The starting design is a 122-residue nanobody that has no well-defined position on its target, a stress-response A/B barrel domain-containing protein from Aspergillaceae. Every structure and outcome here comes from computational prediction, and none has been measured at the bench.

Target sequence, possibly one domain of the protein: MQVTHIVLLQFNPDVTPMERQNIANKIKALREECLWPETSKPYIVSIKGGADVSVEGLQNGISHAFVFVFENIEHRDYFVKSDPAHLLLLQGVKSSLAKVQVVDFVDGEVA

Starting nanobody: QVQLVESGGGLVQAGGSLRLSCAASGSINSDTVMGWYRQAPGKQRELVAVILRNGGTRYADSVEGRSTISSDNAKNTVYLQLSSLKPEDTAVYYCNANPKPWNLDDDEYQYWGQGTQVTVSS

Modelled complex:
Amino acid sequence: MQVTHIVLLQFNPDVTPMERQNIANKIKALREECLWPETSKPYIVSIKGGADVSVEGLQNGISHAFVFVFENIEHRDYFVKSDPAHLLLLQGVKSSLAKVQVVDFVDGEVA
Amino acid sequence: QVQLVESGGGLVQAGGSLRLSCAASGSINSDTVMGWYRQAPGKQRELVAVILRNGGTRYADSVEGRSTISSDNAKNTVYLQLSSLKPEDTAVYYCNANPKPWNLDDDEYQYWGQGTQVTVSS
Repeated sequence: MQVTHIVLLQFNPDVTPMERQNIANKIKALREECLWPETSKPYIVSIKGGADVSVEGLQNGISHAFVFVFENIEHRDYFVKSDPAHLLLLQGVKSSLAKVQVVDFVDGEVA
Repeated sequence: QVQLVESGGGLVQAGGSLRLSCAASGSINSDTVMGWYRQAPGKQRELVAVILRNGGTRYADSVEGRSTISSDNAKNTVYLQLSSLKPEDTAVYYCNANPKPWNLDDDEYQYWGQGTQVTVSS
């Protein structure tokens, strides 16, 4: 079953719009850079994301959202804990982030 | 626990080169990401370069093309070669080890050295 992985970010105030765009580009590039070890092929189904454009005023400081889709839980677990492209990016960007929230779900599994 | 000791800092003229070393002691697992950060006076600590145990590397944009991070896993030592140094590279350089790089919540899982001063004169 596919897993949807939602990452909500708030950048530190000193991170410029140009650097925010640069970080966002690096996150989206993970679609091509994250490779499954046995096949050496991309395993992330899709990455969508960008700056918040909501109008409700309920973002609570979150400025950007990124949505990853994985074919299964095994792929999601590898991405989070082991994937070198992901882990290297994380080490490089964590000091630019004031807040990170993560929620994962499988569609239709509510309770 | 992990202890990190940096060395190789000093005073150098602009355009010069330095090689920083970080010797690690204690238990270092295969998941550990090691790296170099720097902090100039009055500024926040910033990433310079990171290296995985399998050799994968990543650099900050400000030093890309002017730095090389490498490791000698047999000696538990990580190196940062800096070249074409500029006065704006003046900072205290810190070695870092992060055994749980996926955990963004808690910097207490990371280990830091005491730092080595790099001063670049014009």

Residues are numbered sequentially along each chain, without an antibody numbering scheme. All substitutions are in the binder, and each variant is made from, and compared with, the best design so far.

## Variant 1: L52→N and T57→A

With L52→N and T57→A in CDR2, the binder is predicted to bind more readily. A defined pose emerges, in which N52 hydrogen-bonds to target Y78 and to the backbone of target S82, also resting against that serine. A57 only grazes target P84. Asparagine's amide can make bonds that leucine cannot, a plausible reason for the gain, although the substitutions are not separated here. Both are carried forward.

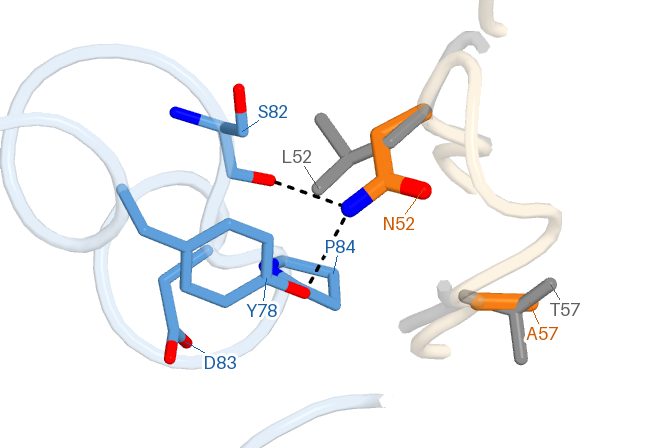
L52→N and T57→A near target Y78, S82 and P84, with the old binder laid onto the new pose, old side chains gray, new ones orange and target residues blue. These views use one predicted model apiece and draw its polar contacts as dashes; the text goes by what most predictions agree on, which may be fewer bonds.

## Variant 2: N52→Q and P101→S

With N52→Q and the CDR3 substitution P101→S in place, predicted binding is far worse. The pose becomes uncertain, whereas before N52 bonded to target Y78 and S82 and P101 lay against target L87. Glutamine keeps the amide but may reach too far, while serine gives up proline's rigid, nonpolar ring. Either could be responsible, and neither is kept.

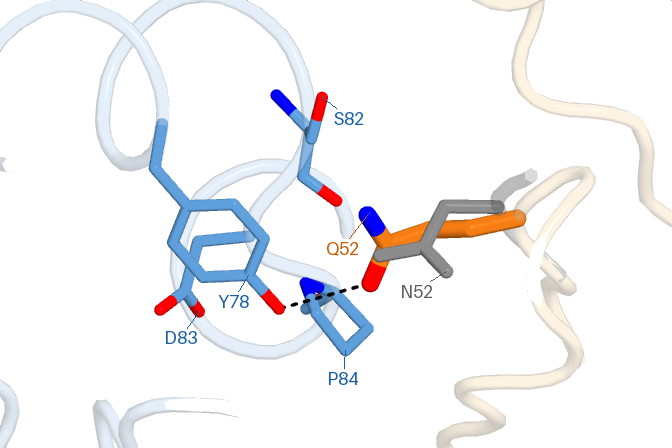
N52→Q beside target Y78, S82 and P84.

## Variant 3: N52→Q and L104→R

Combining N52→Q with L104→R in CDR3 gives a far worse predicted binder than the best design so far. Again no reliable pose forms. L104 had nestled against target L90, K94 and V100, a largely nonpolar patch with a lysine that could repel arginine. The repeated loss casts suspicion on Q52 without isolating it, and both substitutions are dropped.

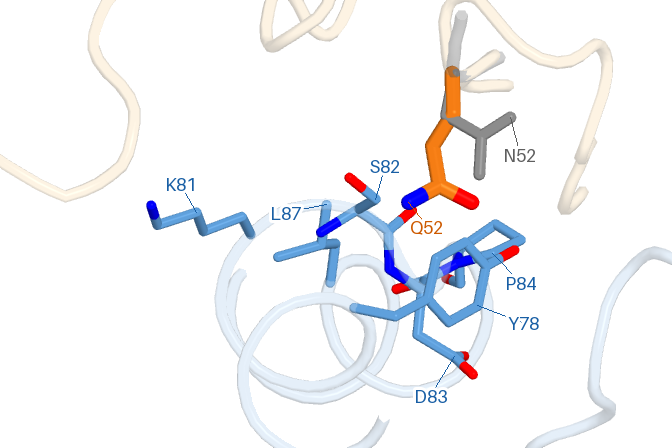
N52→Q near target Y78, S82 and P84, with the variant laid onto the earlier design's pose.

## Variant 4: G56→A

The modelled grip tightens with G56→A in CDR2. Glycine only skimmed target P84, whereas alanine sits against it. The added methyl group probably fills a small gap beside the proline ring, and it may also steady the loop. A56 joins the best design so far.

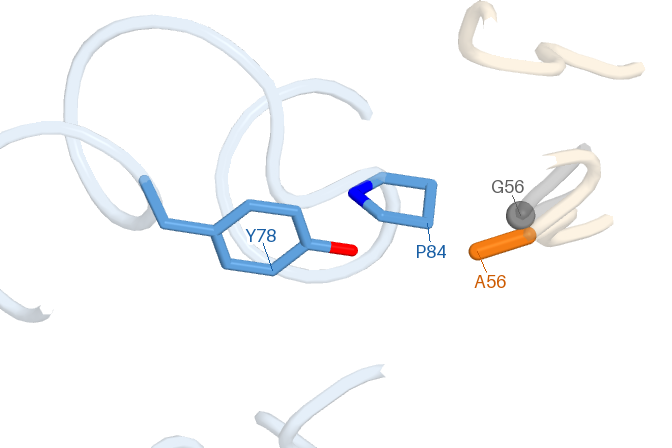
G56→A beside target Y78 and P84.

## Variant 5: D31→S

After D31→S in CDR1, the binder is expected to bind less readily. Both side chains make only glancing contact with target K81, so the contacts do not explain the loss. Aspartate may attract the lysine from a distance, but that is conjecture. D31 stays.

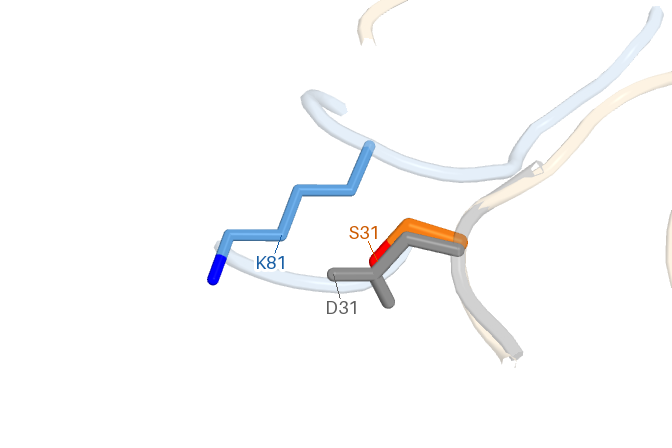
D31→S near target K81.

## Variant 6: N52→L

With N52→L alone, the binder is predicted to bind worse. The hydrogen bonds to target Y78 and S82 disappear, and leucine settles against target P84 and L88 in a shifted pose. Binder V33 moves from target L87 to L88 and Q91, framework L47 loses those same residues, and binder Q44 gains a hydrogen bond to target D14.

This single substitution shows that N52 matters in its own right, probably because its hydrogen bonds fix where the loop lands. Asparagine is retained.

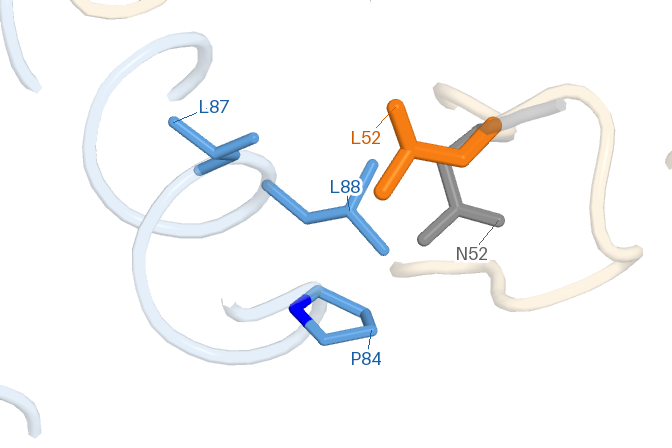
N52→L near target P84, L87 and L88, with the old binder laid onto the new pose.

## Variant 7: A56→S and Y59→L

The variant carrying A56→S and Y59→L, both in CDR2, is a better predicted binder than the best design so far. Serine is small enough to keep alanine's contact with target P84, and L59 brushes target L88 as tyrosine did. The visible change is at binder R58, which trades a hydrogen bond to the backbone of target E33 for a salt bridge with that glutamate. The charge pairing may explain the gain, but neither substitution can take sole credit. Both are carried forward.

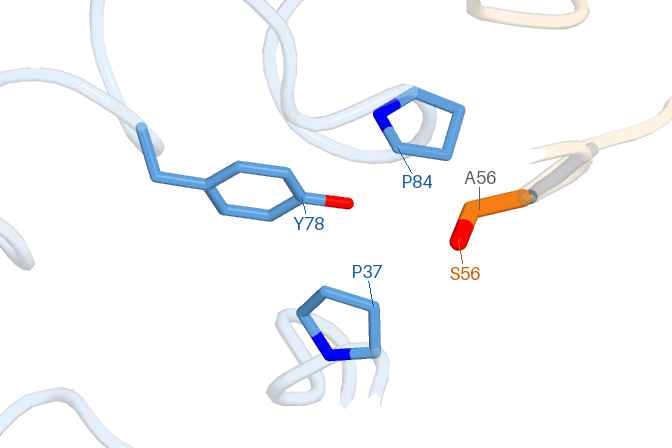
A56→S near target P37, Y78 and P84.

## Variant 8: L59→I and W102→D

The modelled grip loosens greatly with L59→I and, in CDR3, W102→D. Position 59 remains marginal to target L88, and D102 still meets target V80 and K81. Aspartate, however, offers little of tryptophan's broad nonpolar surface and forms no salt bridge with the lysine. That makes it the likelier cause. Neither substitution is kept.

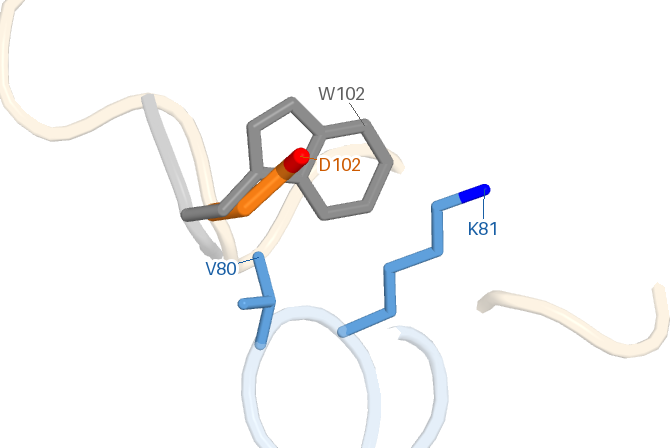
W102→D beside target V80 and K81.

## Variant 9: P101→T and L104→V

With P101→T and L104→V, the binder is expected to bind much less readily. T101 stays against target L87 and adds a hydrogen bond to the backbone of target K81. V104 still meets target L90, and binder Y37 gains a hydrogen bond to target Q91. These contacts leave the loss unexplained, though a floppier loop or valine's shorter reach might contribute. Both substitutions are set aside.

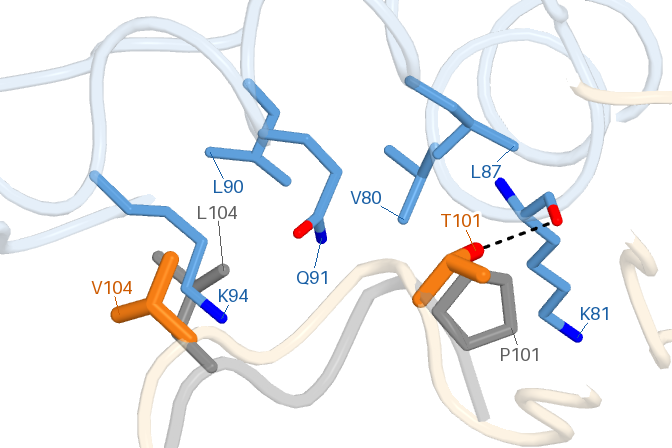
P101→T and L104→V near target K81, L87 and L90.

## Variant 10: P101→F and W102→R

With P101→F and W102→R in place, predicted binding is far worse. Phenylalanine spreads beyond target L87 to V80 and L90, but R102 abandons tryptophan's place on target V80 and K81 and just skims L90. The larger residue at 101 apparently cannot make up for losing proline's constraint and tryptophan's surface together. The best design so far stands.

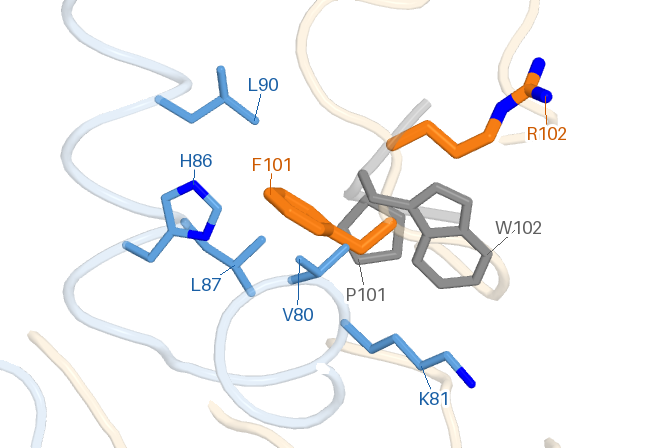
P101→F and W102→R near target V80, K81, L87 and L90.

## Variant 11: N52→L and S56→G

Pairing N52→L with S56→G yields a far worse predicted binder. L52 exchanges the hydrogen bonds to target Y78 and S82 for contact with target P84 and L87, and G56 only grazes target P84 and L88. Binder V50 and R58 come away from target P84, and V33 from target L87. New hydrogen bonds to target Q91, from binder N98 and the P101 backbone, do not compensate. The result fits the earlier single substitutions at both positions, and neither change is kept.

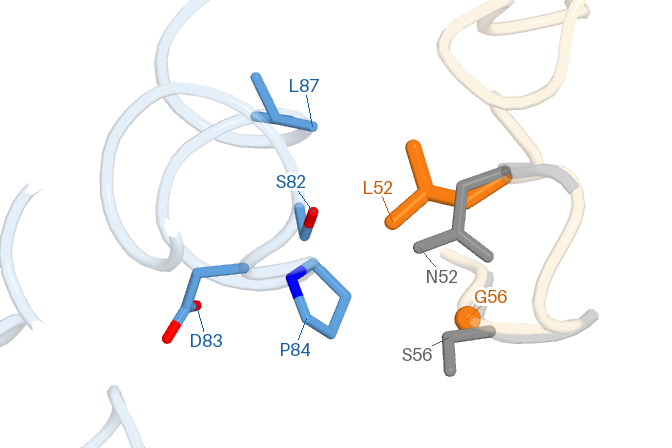
N52→L and S56→G near target S82, P84 and L87, with the old binder laid onto the new pose.

## Variant 12: N52→S and L104→V

The modelled grip weakens sharply with N52→S and L104→V, and the binder has no dependable pose. Serine may be too short to reproduce asparagine's bonds to target Y78 and S82, and valine offers less surface to target L90. Variant 9 held a pose with V104, which hints that position 52 contributes here. Both substitutions are discarded.

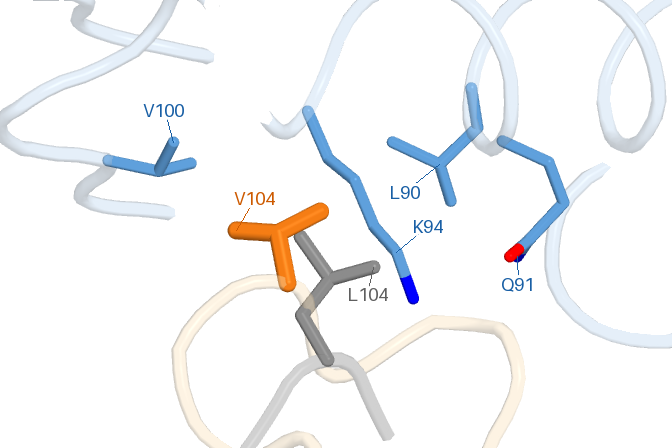
L104→V near target L90, K94 and V100.

## Variant 13: Q110→D

After Q110→D in CDR3, the binder is predicted to bind less readily. Neither residue touches the target consistently, so the contacts offer no explanation. The added negative charge might disturb an already acidic loop. Q110 stays.

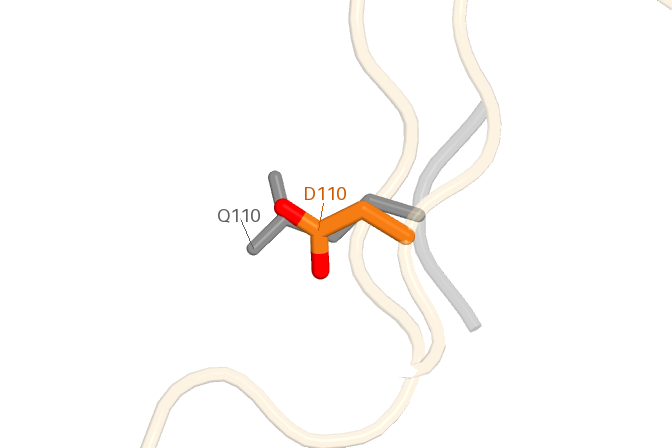
Q110→D, with no target residue close enough to be drawn.

## Variant 14: L59→Y and W102→D

With L59→Y and W102→D in place, expected binding is far worse. Y59 brushes target L88 as leucine did, and D102 remains against target V80 and K81. Binder R58 reverts from its salt bridge with target E33 to a backbone hydrogen bond, while binder Y37 gains a bond to target Q91. The reversal suggests that position 59 influences R58, and a second large loss with D102 points again to tryptophan's value. Neither substitution is kept.

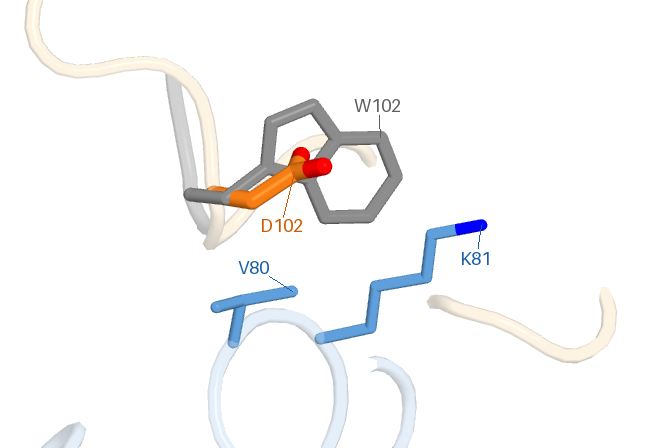
W102→D next to target V80 and K81.

## Variant 15: D105→L

The D105→L variant, altered in CDR3, is a worse predicted binder than the best design so far. Position 105 has no lasting target contact either way, and binder Y37 gains a hydrogen bond to target Q91, so the contacts do not account for the decline. An exposed position may simply suit a polar residue better. D105 stays.

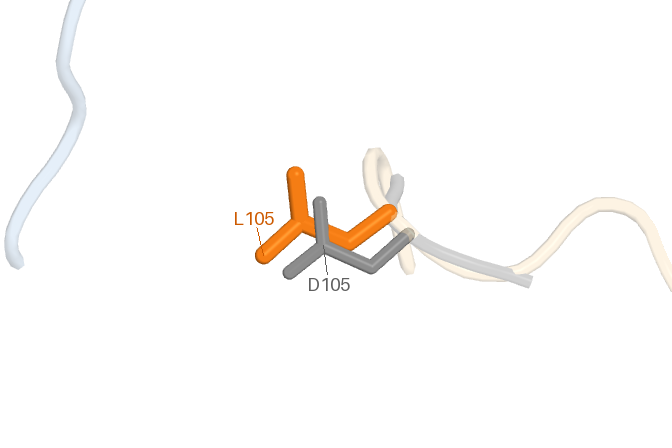
D105→L, with no target residue near enough to be shown.

## Variant 16: R58→F and N98→Q

The modelled grip loosens greatly with R58→F in CDR2 and N98→Q in CDR3. Phenylalanine covers target E33, P84, A85 and L88 as arginine did, but cannot form the salt bridge. Q98 reaches target Q91, which asparagine only skimmed, and hydrogen-bonds to it, while binder L47 loses contact with that residue. The missing charge pair is a plausible cause, though not an isolated one. Both substitutions are dropped.

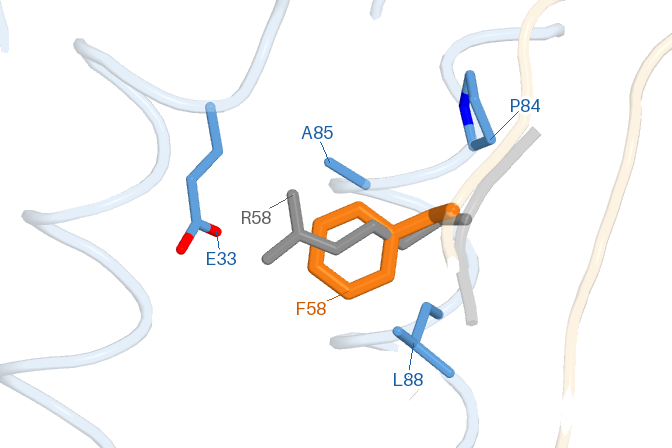
R58→F beside target E33, P84, A85 and L88.

## Variant 17: V33→L and R58→Y

With V33→L in CDR1 and R58→Y, the binder is expected to bind much less readily. Valine sat against target L87, whereas the larger leucine only grazes target P84 and L87. Tyrosine keeps contact with target P84, A85 and L88, but replaces the salt bridge to E33 with a hydrogen bond. Binder L47 again loses target Q91. A neutral ring seems a poor stand-in for arginine, although L33 may share the blame. Neither is kept.

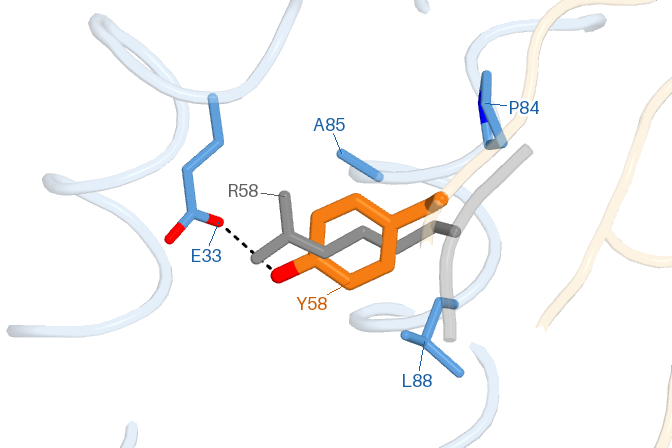
R58→Y beside target E33, P84, A85 and L88.

## What this target wants

The best design overall is variant 7, which differs from the start by L52→N, G56→S, T57→A and Y59→L. It is predicted to bind far better than the starting design, with moderate confidence in its interface.

Final nanobody: QVQLVESGGGLVQAGGSLRLSCAASGSINSDTVMGWYRQAPGKQRELVAVINRNGSARLADSVEGRSTISSDNAKNTVYLQLSSLKPEDTAVYYCNANPKPWNLDDDEYQYWGQGTQVTVSS

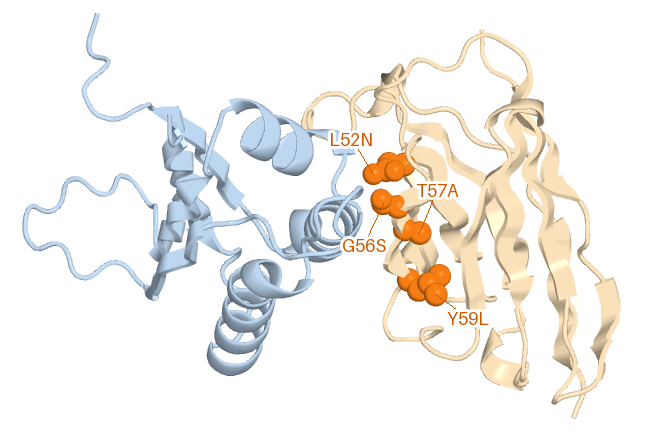
The whole final complex, with the target pale blue, the binder pale orange and side chains that differ from the start as orange spheres.

The predictions favor a binder that covers the target's mostly helical surface from Y78 to K94 with nonpolar side chains and secures it with well-placed polar ones. In CDR2, they favor asparagine at 52 to bond with target Y78 and S82, a small side chain at 56 against target P84, and arginine at 58 to pair with target E33, perhaps helped by leucine at 59.

Binder V33, L47 and V50 supply nonpolar contact across target P84, L87, L88 and Q91. In CDR3, the favored design keeps rigid P101 on target L87, broad W102 on V80 and K81, and L104 on L90, though these positions were changed only in pairs. Binder D107, never varied, forms a salt bridge with target K94.

The predictions argue against replacing N52, returning to glycine at 56, putting a neutral ring at 58 or placing a charge at 102. They also favor leaving D31, D105 and Q110 alone despite their scant contact with the target. Extra hydrogen bonds to target Q91 are no sign of progress in themselves, since every variant that gains one is predicted to bind worse.